The binder in this tutorial covers a mostly helical surface of the anti-sigma B factor antagonist from Pseudidiomarina aestuarii, along with parts of the neighboring loops. All structures and binding effects described here are computed, and none has been measured.

Target sequence: MAATATWSPQEDATVIALSGPLDRNSVPALWQERAKWLAGEGDLTLHLADVEKVDSAGVALLIQAQKILKQQRRTLKLQQANRQLRAIVEVSGVADLLNFND

Starting binder, a 65-residue minibinder: SVSFFAFRKDGYSLLIEKNDDGEYFVLVYNRKTKKLKVFELKEDLSEDSPEIKKELFEKLFEAVQ

Folding the sequences together gives this model.
Amino acid sequence: MAATATWSPQEDATVIALSGPLDRNSVPALWQERAKWLAGEGDLTLHLADVEKVDSAGVALLIQAQKILKQQRRTLKLQQANRQLRAIVEVSGVADLLNFND
Amino acid sequence: SVSFFAFRKDGYSLLIEKNDDGEYFVLVYNRKTKKLKVFELKEDLSEDSPEIKKELFEKLFEAVQ
Repeated sequence: MAATATWSPQEDATVIALSGPLDRNSVPALWQERAKWLAGEGDLTLHLADVEKVDSAGVALLIQAQKILKQQRRTLKLQQANRQLRAIVEVSGVADLLNFND
Repeated sequence: SVSFFAFRKDGYSLLIEKNDDGEYFVLVYNRKTKKLKVFELKEDLSEDSPEIKKELFEKLFEAVQ
């Protein structure tokens, strides 16, 4: 199986689960589908429990998704972010741009 | 991925990262312009001269003006 990122709606309509890597190799395809997984109104929660590998491209994707939602007066919430994602965000000094909501 | 260097000054955030394939990536964020860019570097930064590194960083900061 190619190392791809996928998204799936959850029972809670405000929650989208992401699975697979969020890195340079997987981010472009996931971003191309952003109109689908960012769709809707109101705040959006991305559930990240199944996201293991993260690099700076993954962080950039999340920041850009938050920017899109903010322009729509919506908030992006991140659940179950792993240590790698949290470390990159903290060391990069961009933690205030994301909402980690466990 | 492993972070090698982080720099935060004058509204900029910069992180240099080396991935599993030995490639270097740089995330640059400018808080004033709200621009964020991720760059791939094709050279080993540990072996670059100070002059090459200075020129590289100037290009990175310019990209997020």

Each variant carries one or two substitutions in the binder and is compared with the parent, the best design so far. The first parent is the starting design, which the model cannot place on the target with confidence.

## Variant 1: positions 39 and 40

What happens when strand 4 changes from phenylalanine 39 to tyrosine and from glutamate 40 to aspartate?

Result: The variant ranks worse, and the parent stays. One substitution adds a hydroxyl to an aromatic ring, and the other shortens an acidic side chain. Neither design has a reliable pose, so contacts cannot explain the drop.

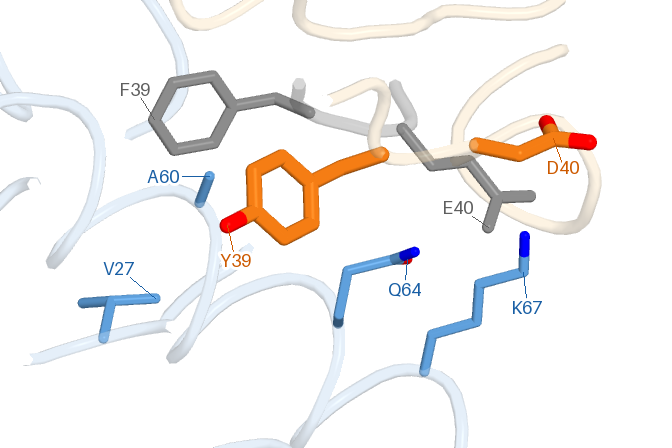
Phenylalanine 39 to tyrosine and glutamate 40 to aspartate, with the old binder laid onto the new pose near target Val27, Ala60, Gln64 and Lys67; in close-ups, old side chains are gray, new ones orange and target residues blue. These views use one predicted model apiece and draw its polar contacts as dashes; the text goes by what most predictions agree on, which may be fewer bonds.

## Variant 2: position 40

What does glutamate 40 to aspartate do by itself?

Result: It is predicted to be neutral and is not kept. The charge is preserved, and the binder's placement remains uncertain. This suggests that the previous loss came from Tyr39, alone or in combination with Asp40.

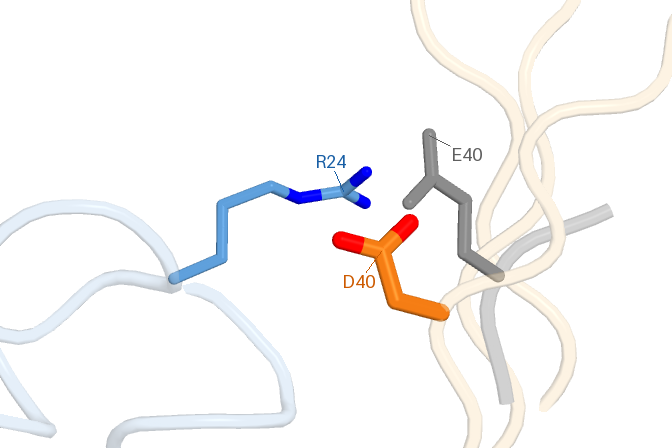
Glutamate 40 to aspartate, shown with target Arg24.

## Variant 3: positions 13 and 38

How does the binder fare with serine 13 to valine in strand 2 and valine 38 to arginine in strand 4?

Result: It is expected to be a weaker binder, so both substitutions are dropped. One site loses a hydroxyl while the other gains a long, charged side chain. With no trustworthy pose, neither can be singled out.

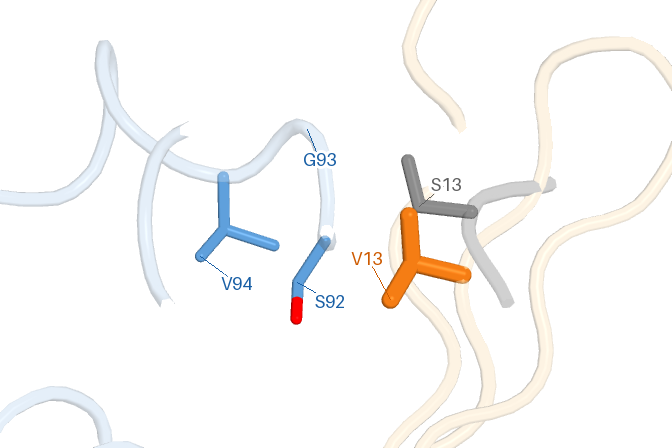
Serine 13 to valine, shown with target Ser92, Gly93 and Val94.

## Variant 4: positions 15 and 17

What follows from leucine 15 to valine together with glutamate 17 to leucine, both in strand 2?

Result: The pair is predicted to be deleterious and is set aside. It shortens a hydrophobic side chain and removes a charge, but the model still finds no convincing pose in which to judge either change.

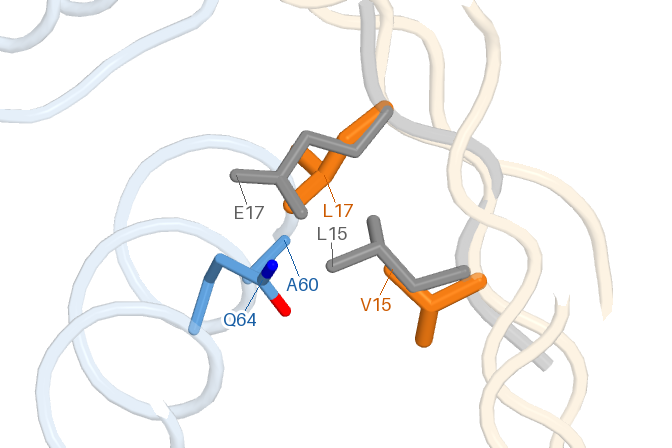
Leucine 15 to valine and glutamate 17 to leucine, with the old binder laid onto the new pose near target Ala60 and Gln64.

## Variant 5: positions 20 and 34

What is the effect of aspartate 20 to glutamate in a loop, combined with lysine 34 to glutamate in strand 4?

Result: This variant ranks far better and becomes the parent. A confident pose now appears. The binder's Glu34 forms a salt bridge with target Lys70 and a backbone hydrogen bond with target Lys67, while its Glu20 makes no consistent contact.

Reversing the charge at position 34 plausibly turns repulsion from these lysines into attraction. The substitutions arrive together, however, so this variant alone cannot divide the credit.

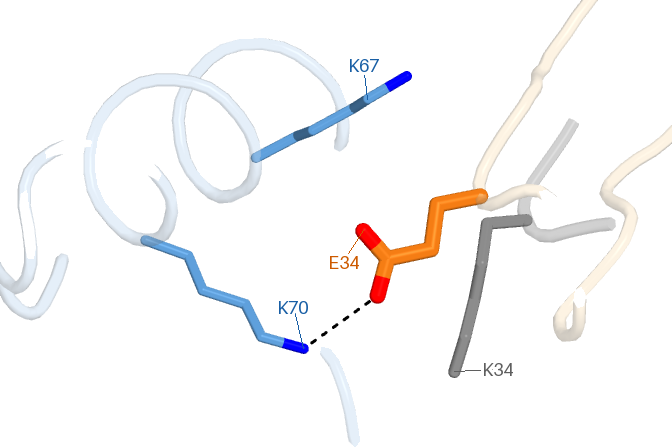
Lysine 34 to glutamate, shown with target Lys67 and Lys70.

## Variant 6: positions 27 and 34

How do leucine 27 to isoleucine in strand 3 and glutamate 34 to alanine affect the design?

Result: The variant is predicted to bind far worse and is discarded. In the parent, Leu27 rests against target Val59 and Ala60, and Glu34 pairs with target Lys70. The model can no longer place the binder reliably. Alanine cannot form a salt bridge, and isoleucine branches closer to the backbone than leucine, so either change could contribute.

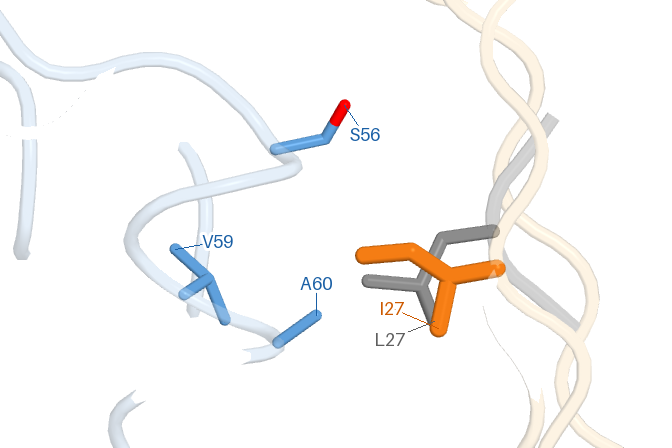
Leucine 27 to isoleucine, shown with target Ser56, Val59 and Ala60.

## Variant 7: positions 6 and 31

What about alanine 6 to serine in strand 1, along with arginine 31 to tyrosine in a loop?

Result: By the model, this design is much less likely to bind, and the parent stands. The parent's Ala6 lies against target Val91. Its Arg31 forms a salt bridge with target Asp96 and a hydrogen bond to the backbone of target Gly93.

The variant has no dependable pose. Serine brings a polar group to a hydrophobic contact, and tyrosine lacks the charge to pair with aspartate, but their effects cannot be separated.

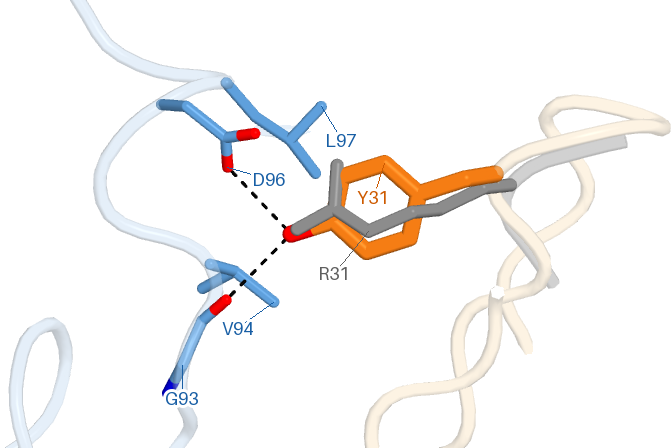
Arginine 31 to tyrosine, shown with target Gly93, Val94, Asp96 and Leu97.

## Variant 8: position 34

What does glutamate 34 to glutamine do?

Result: The variant ranks worse, so glutamate stays. The binder's Gln34 keeps the backbone hydrogen bond with target Lys67 but loses the salt bridge with target Lys70. Glutamine is nearly the same size and shape as glutamate, which points to the negative charge as the useful feature.

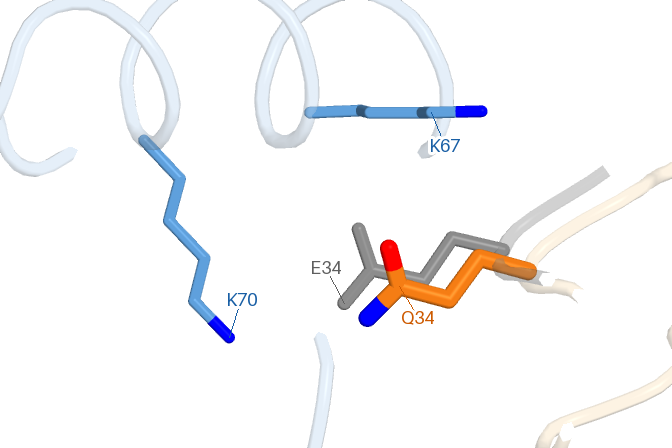
Glutamate 34 to glutamine, shown with target Lys67 and Lys70.

## Variant 9: position 17

How does the design respond to glutamate 17 to valine in strand 2?

Result: The substitution is predicted to be strongly deleterious and is not adopted. The parent's Glu17 lies against target Asp55 and Ser56, and hydrogen bonds to both the side chain and backbone of that serine. With valine, the pose becomes uncertain.

Removing an acid near target Asp55 might seem attractive, since like charges repel. But a valine side chain cannot make hydrogen bonds, and these apparently matter more than the repulsion.

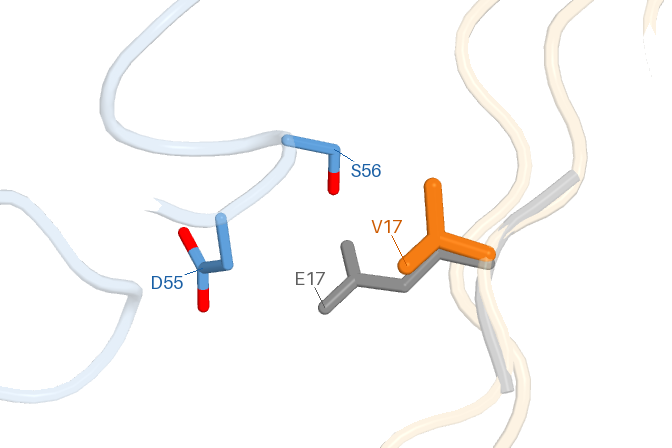
Glutamate 17 to valine, with the variant laid onto the earlier design's pose beside target Asp55 and Ser56.

## Variant 10: position 8

What comes of changing arginine 8 to tyrosine in strand 1?

Result: The design is expected to be a much weaker binder, so arginine remains. The binder's Arg8 lies against target Gly93, whereas Tyr8 finds no lasting contact. A rigid ring may follow this loop less easily than a flexible chain, though the lost contact seems too modest to explain so large a drop.

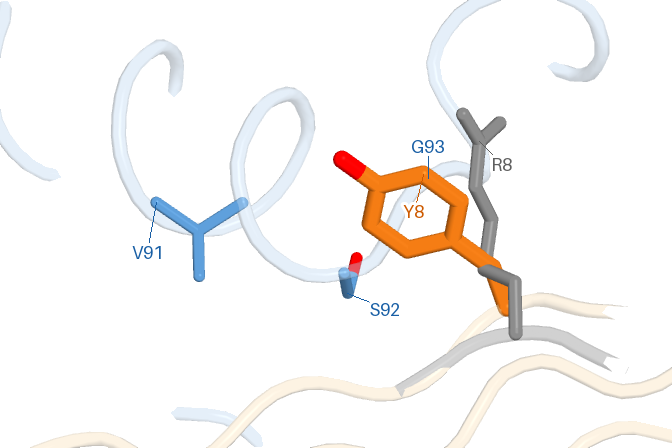
Arginine 8 to tyrosine, shown with target Val91, Ser92 and Gly93.

## Variant 11: position 19

How does asparagine 19 to leucine, in strand 2, compare with the parent?

Result: It ranks far worse and is left behind. The parent's Asn19 has no regular contact with the target, yet with leucine the model loses confidence in the pose. The contacts do not explain this, and an effect on the binder's own fold is only one possibility.

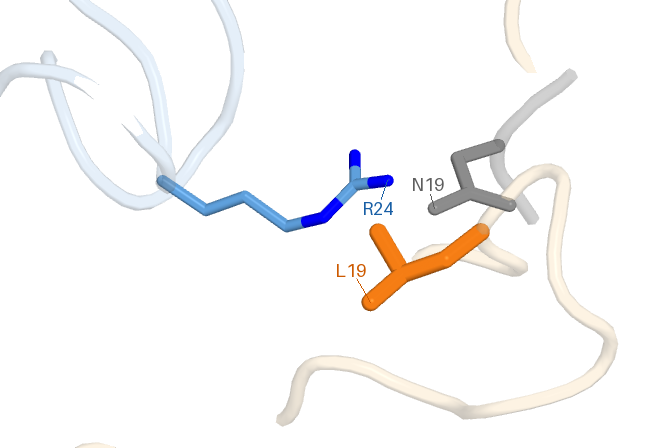
Asparagine 19 to leucine, shown with target Arg24.

## Variant 12: position 13

What changes with serine 13 to asparagine in strand 2?

Result: This substitution is predicted to be beneficial, and the variant becomes the parent. The binder's Ser13 only grazes target Ser92, Gly93 and Val94. Asn13 hydrogen bonds to the backbone of target Ser92 and sits against target Val94.

The longer polar side chain seems to reach a backbone group that serine cannot. The gain comes even though the binder's Arg8 loses contact with target Gly93, and its Leu27 with target Val59.

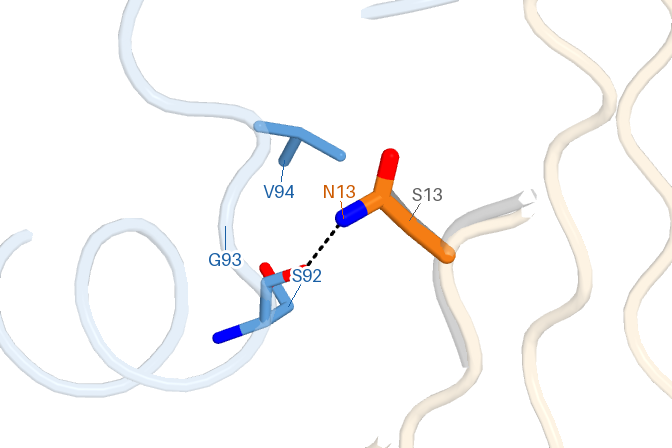
Serine 13 to asparagine, shown with target Ser92, Gly93 and Val94.

## Variant 13: position 29

What happens on changing tyrosine 29 to leucine in strand 3?

Result: The variant ranks about the same, and tyrosine is retained. The binder's Tyr29 packs against target Leu97, while the smaller Leu29 only brushes target Val94 and Leu97. Meanwhile, the binder's Arg31 settles against target Leu97 and its Glu34 against target Lys67, which may make up the difference.

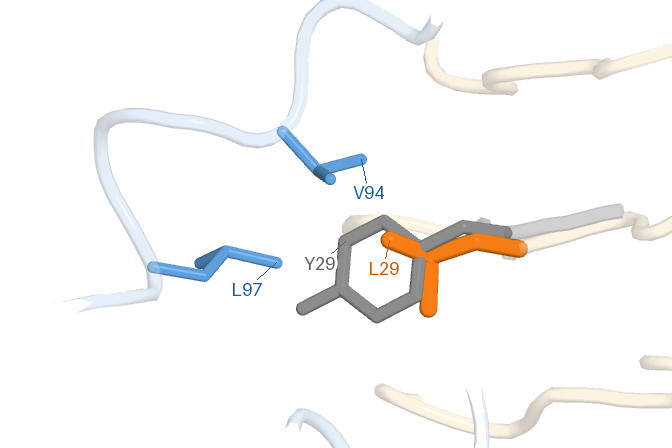
Tyrosine 29 to leucine, shown with target Val94 and Leu97.

## Variant 14: position 34

What is the effect of glutamate 34 to lysine, the residue in the starting design?

Result: The variant is predicted to bind far worse, and Glu34 is kept. The backbone hydrogen bond with target Lys67 survives, but the salt bridge gives way to a positive charge close to target Lys70.

This isolates one substitution from variant 5, in reverse, and supports its role in that gain. Relative to glutamate, neutral glutamine costs something and positive lysine costs much more, as expected if charge governs this site.

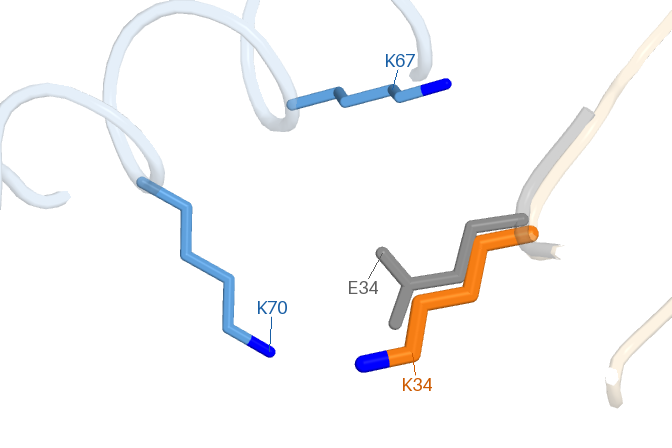
Glutamate 34 to lysine, shown with target Lys67 and Lys70.

## Variant 15: positions 27 and 61

How does the binder fare with leucine 27 to methionine in strand 3 and phenylalanine 61 to lysine in its helix?

Result: It is expected to be a stronger binder, and both substitutions pass into the new parent. The binder's Leu27 touches target Ser56 and Ala60, whereas Met27 lies against target Val59 and Ala60. Flexible, unbranched methionine may fit this hydrophobic patch better.

Binder position 61 has no persistent target contact before or after. It could still act through the fold, so the gain belongs to the pair.

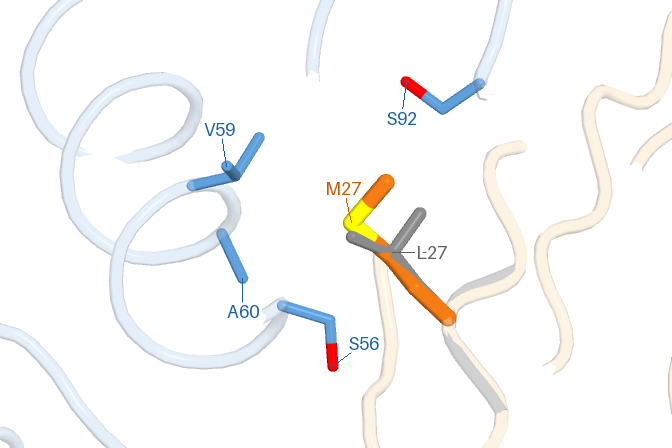
Leucine 27 to methionine, shown with target Ser56, Val59, Ala60 and Ser92.

## Variant 16: position 35

What does lysine 35 to asparagine do in strand 4?

Result: By the model, the variant is more likely to bind, and it becomes the parent. The binder's Lys35 makes only glancing contact with target Lys67, while Asn35 hydrogen bonds to it. A neutral amide in place of a positive charge probably suits this lysine-bearing surface.

Packing also extends elsewhere: binder Ala6 meets target Ser92, binder Met27 meets target Ile63, and binder Leu36 meets target Gln64.

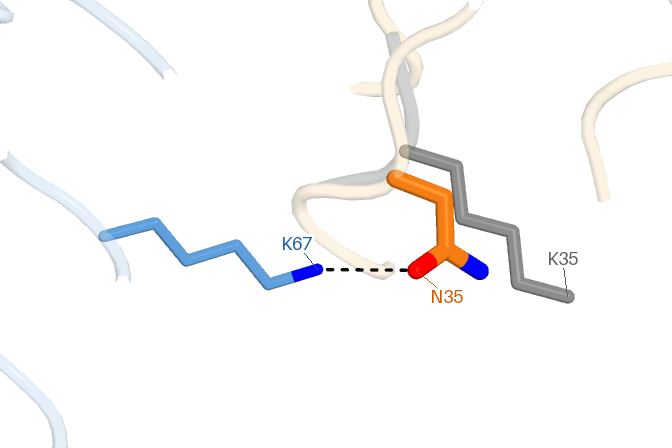
Lysine 35 to asparagine, shown with target Lys67.

## What the target wants from a binder

Variant 16 is the best design overall, ranking far better than the start and having a confidently predicted interface. It carries Asn13, Glu20, Met27, Glu34, Asn35 and Lys61.

Final binder: SVSFFAFRKDGYNLLIEKNEDGEYFVMVYNRKTENLKVFELKEDLSEDSPEIKKELFEKLKEAVQ

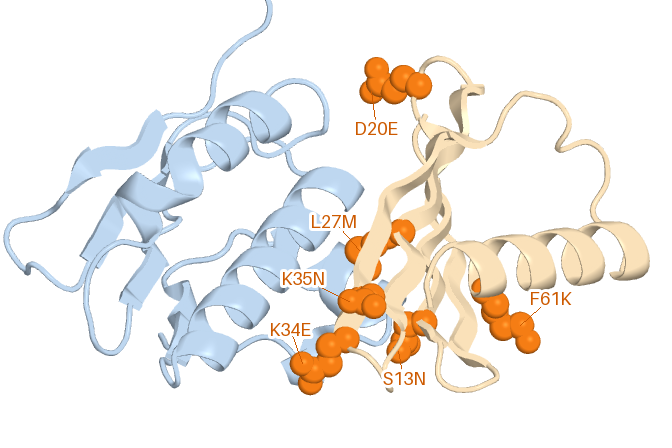
The whole final complex, with the target in pale blue, the binder in pale orange and the side chains that differ from the start as orange spheres.

The predictions favor a sheet that lays hydrophobic side chains across the target's helices. The binder's Met27, Tyr29 and Leu36 together cover target Val59, Ala60, Ile63, Gln64 and Leu97, with leucine also tolerated at position 29. The binder's Phe4, Ala6 and Leu15 cover target Ile88, Val91 and Ser92, though none of the three is tested alone.

Around this patch, the predictions favor matched polar groups. The clearest case is an acid at binder position 34 facing target Lys70, with a neutral hydrogen bond partner at position 35 for target Lys67. Binder position 17 suits glutamate, which hydrogen bonds to target Ser56 and, in the final design, pairs with target Arg24. Position 13 suits asparagine beside target Val94. The binder's Arg31 supplies a positive charge for target Asp96, although its contribution is not isolated.

The predictions argue against lysine at binder positions 34 and 35, against neutralizing Glu34, and against trading the hydrogen bonds of Glu17 for a hydrophobic side chain. They also disfavor tyrosine at position 8 and leucine at position 19, a reminder that a residue with little or no target contact is not necessarily free to change.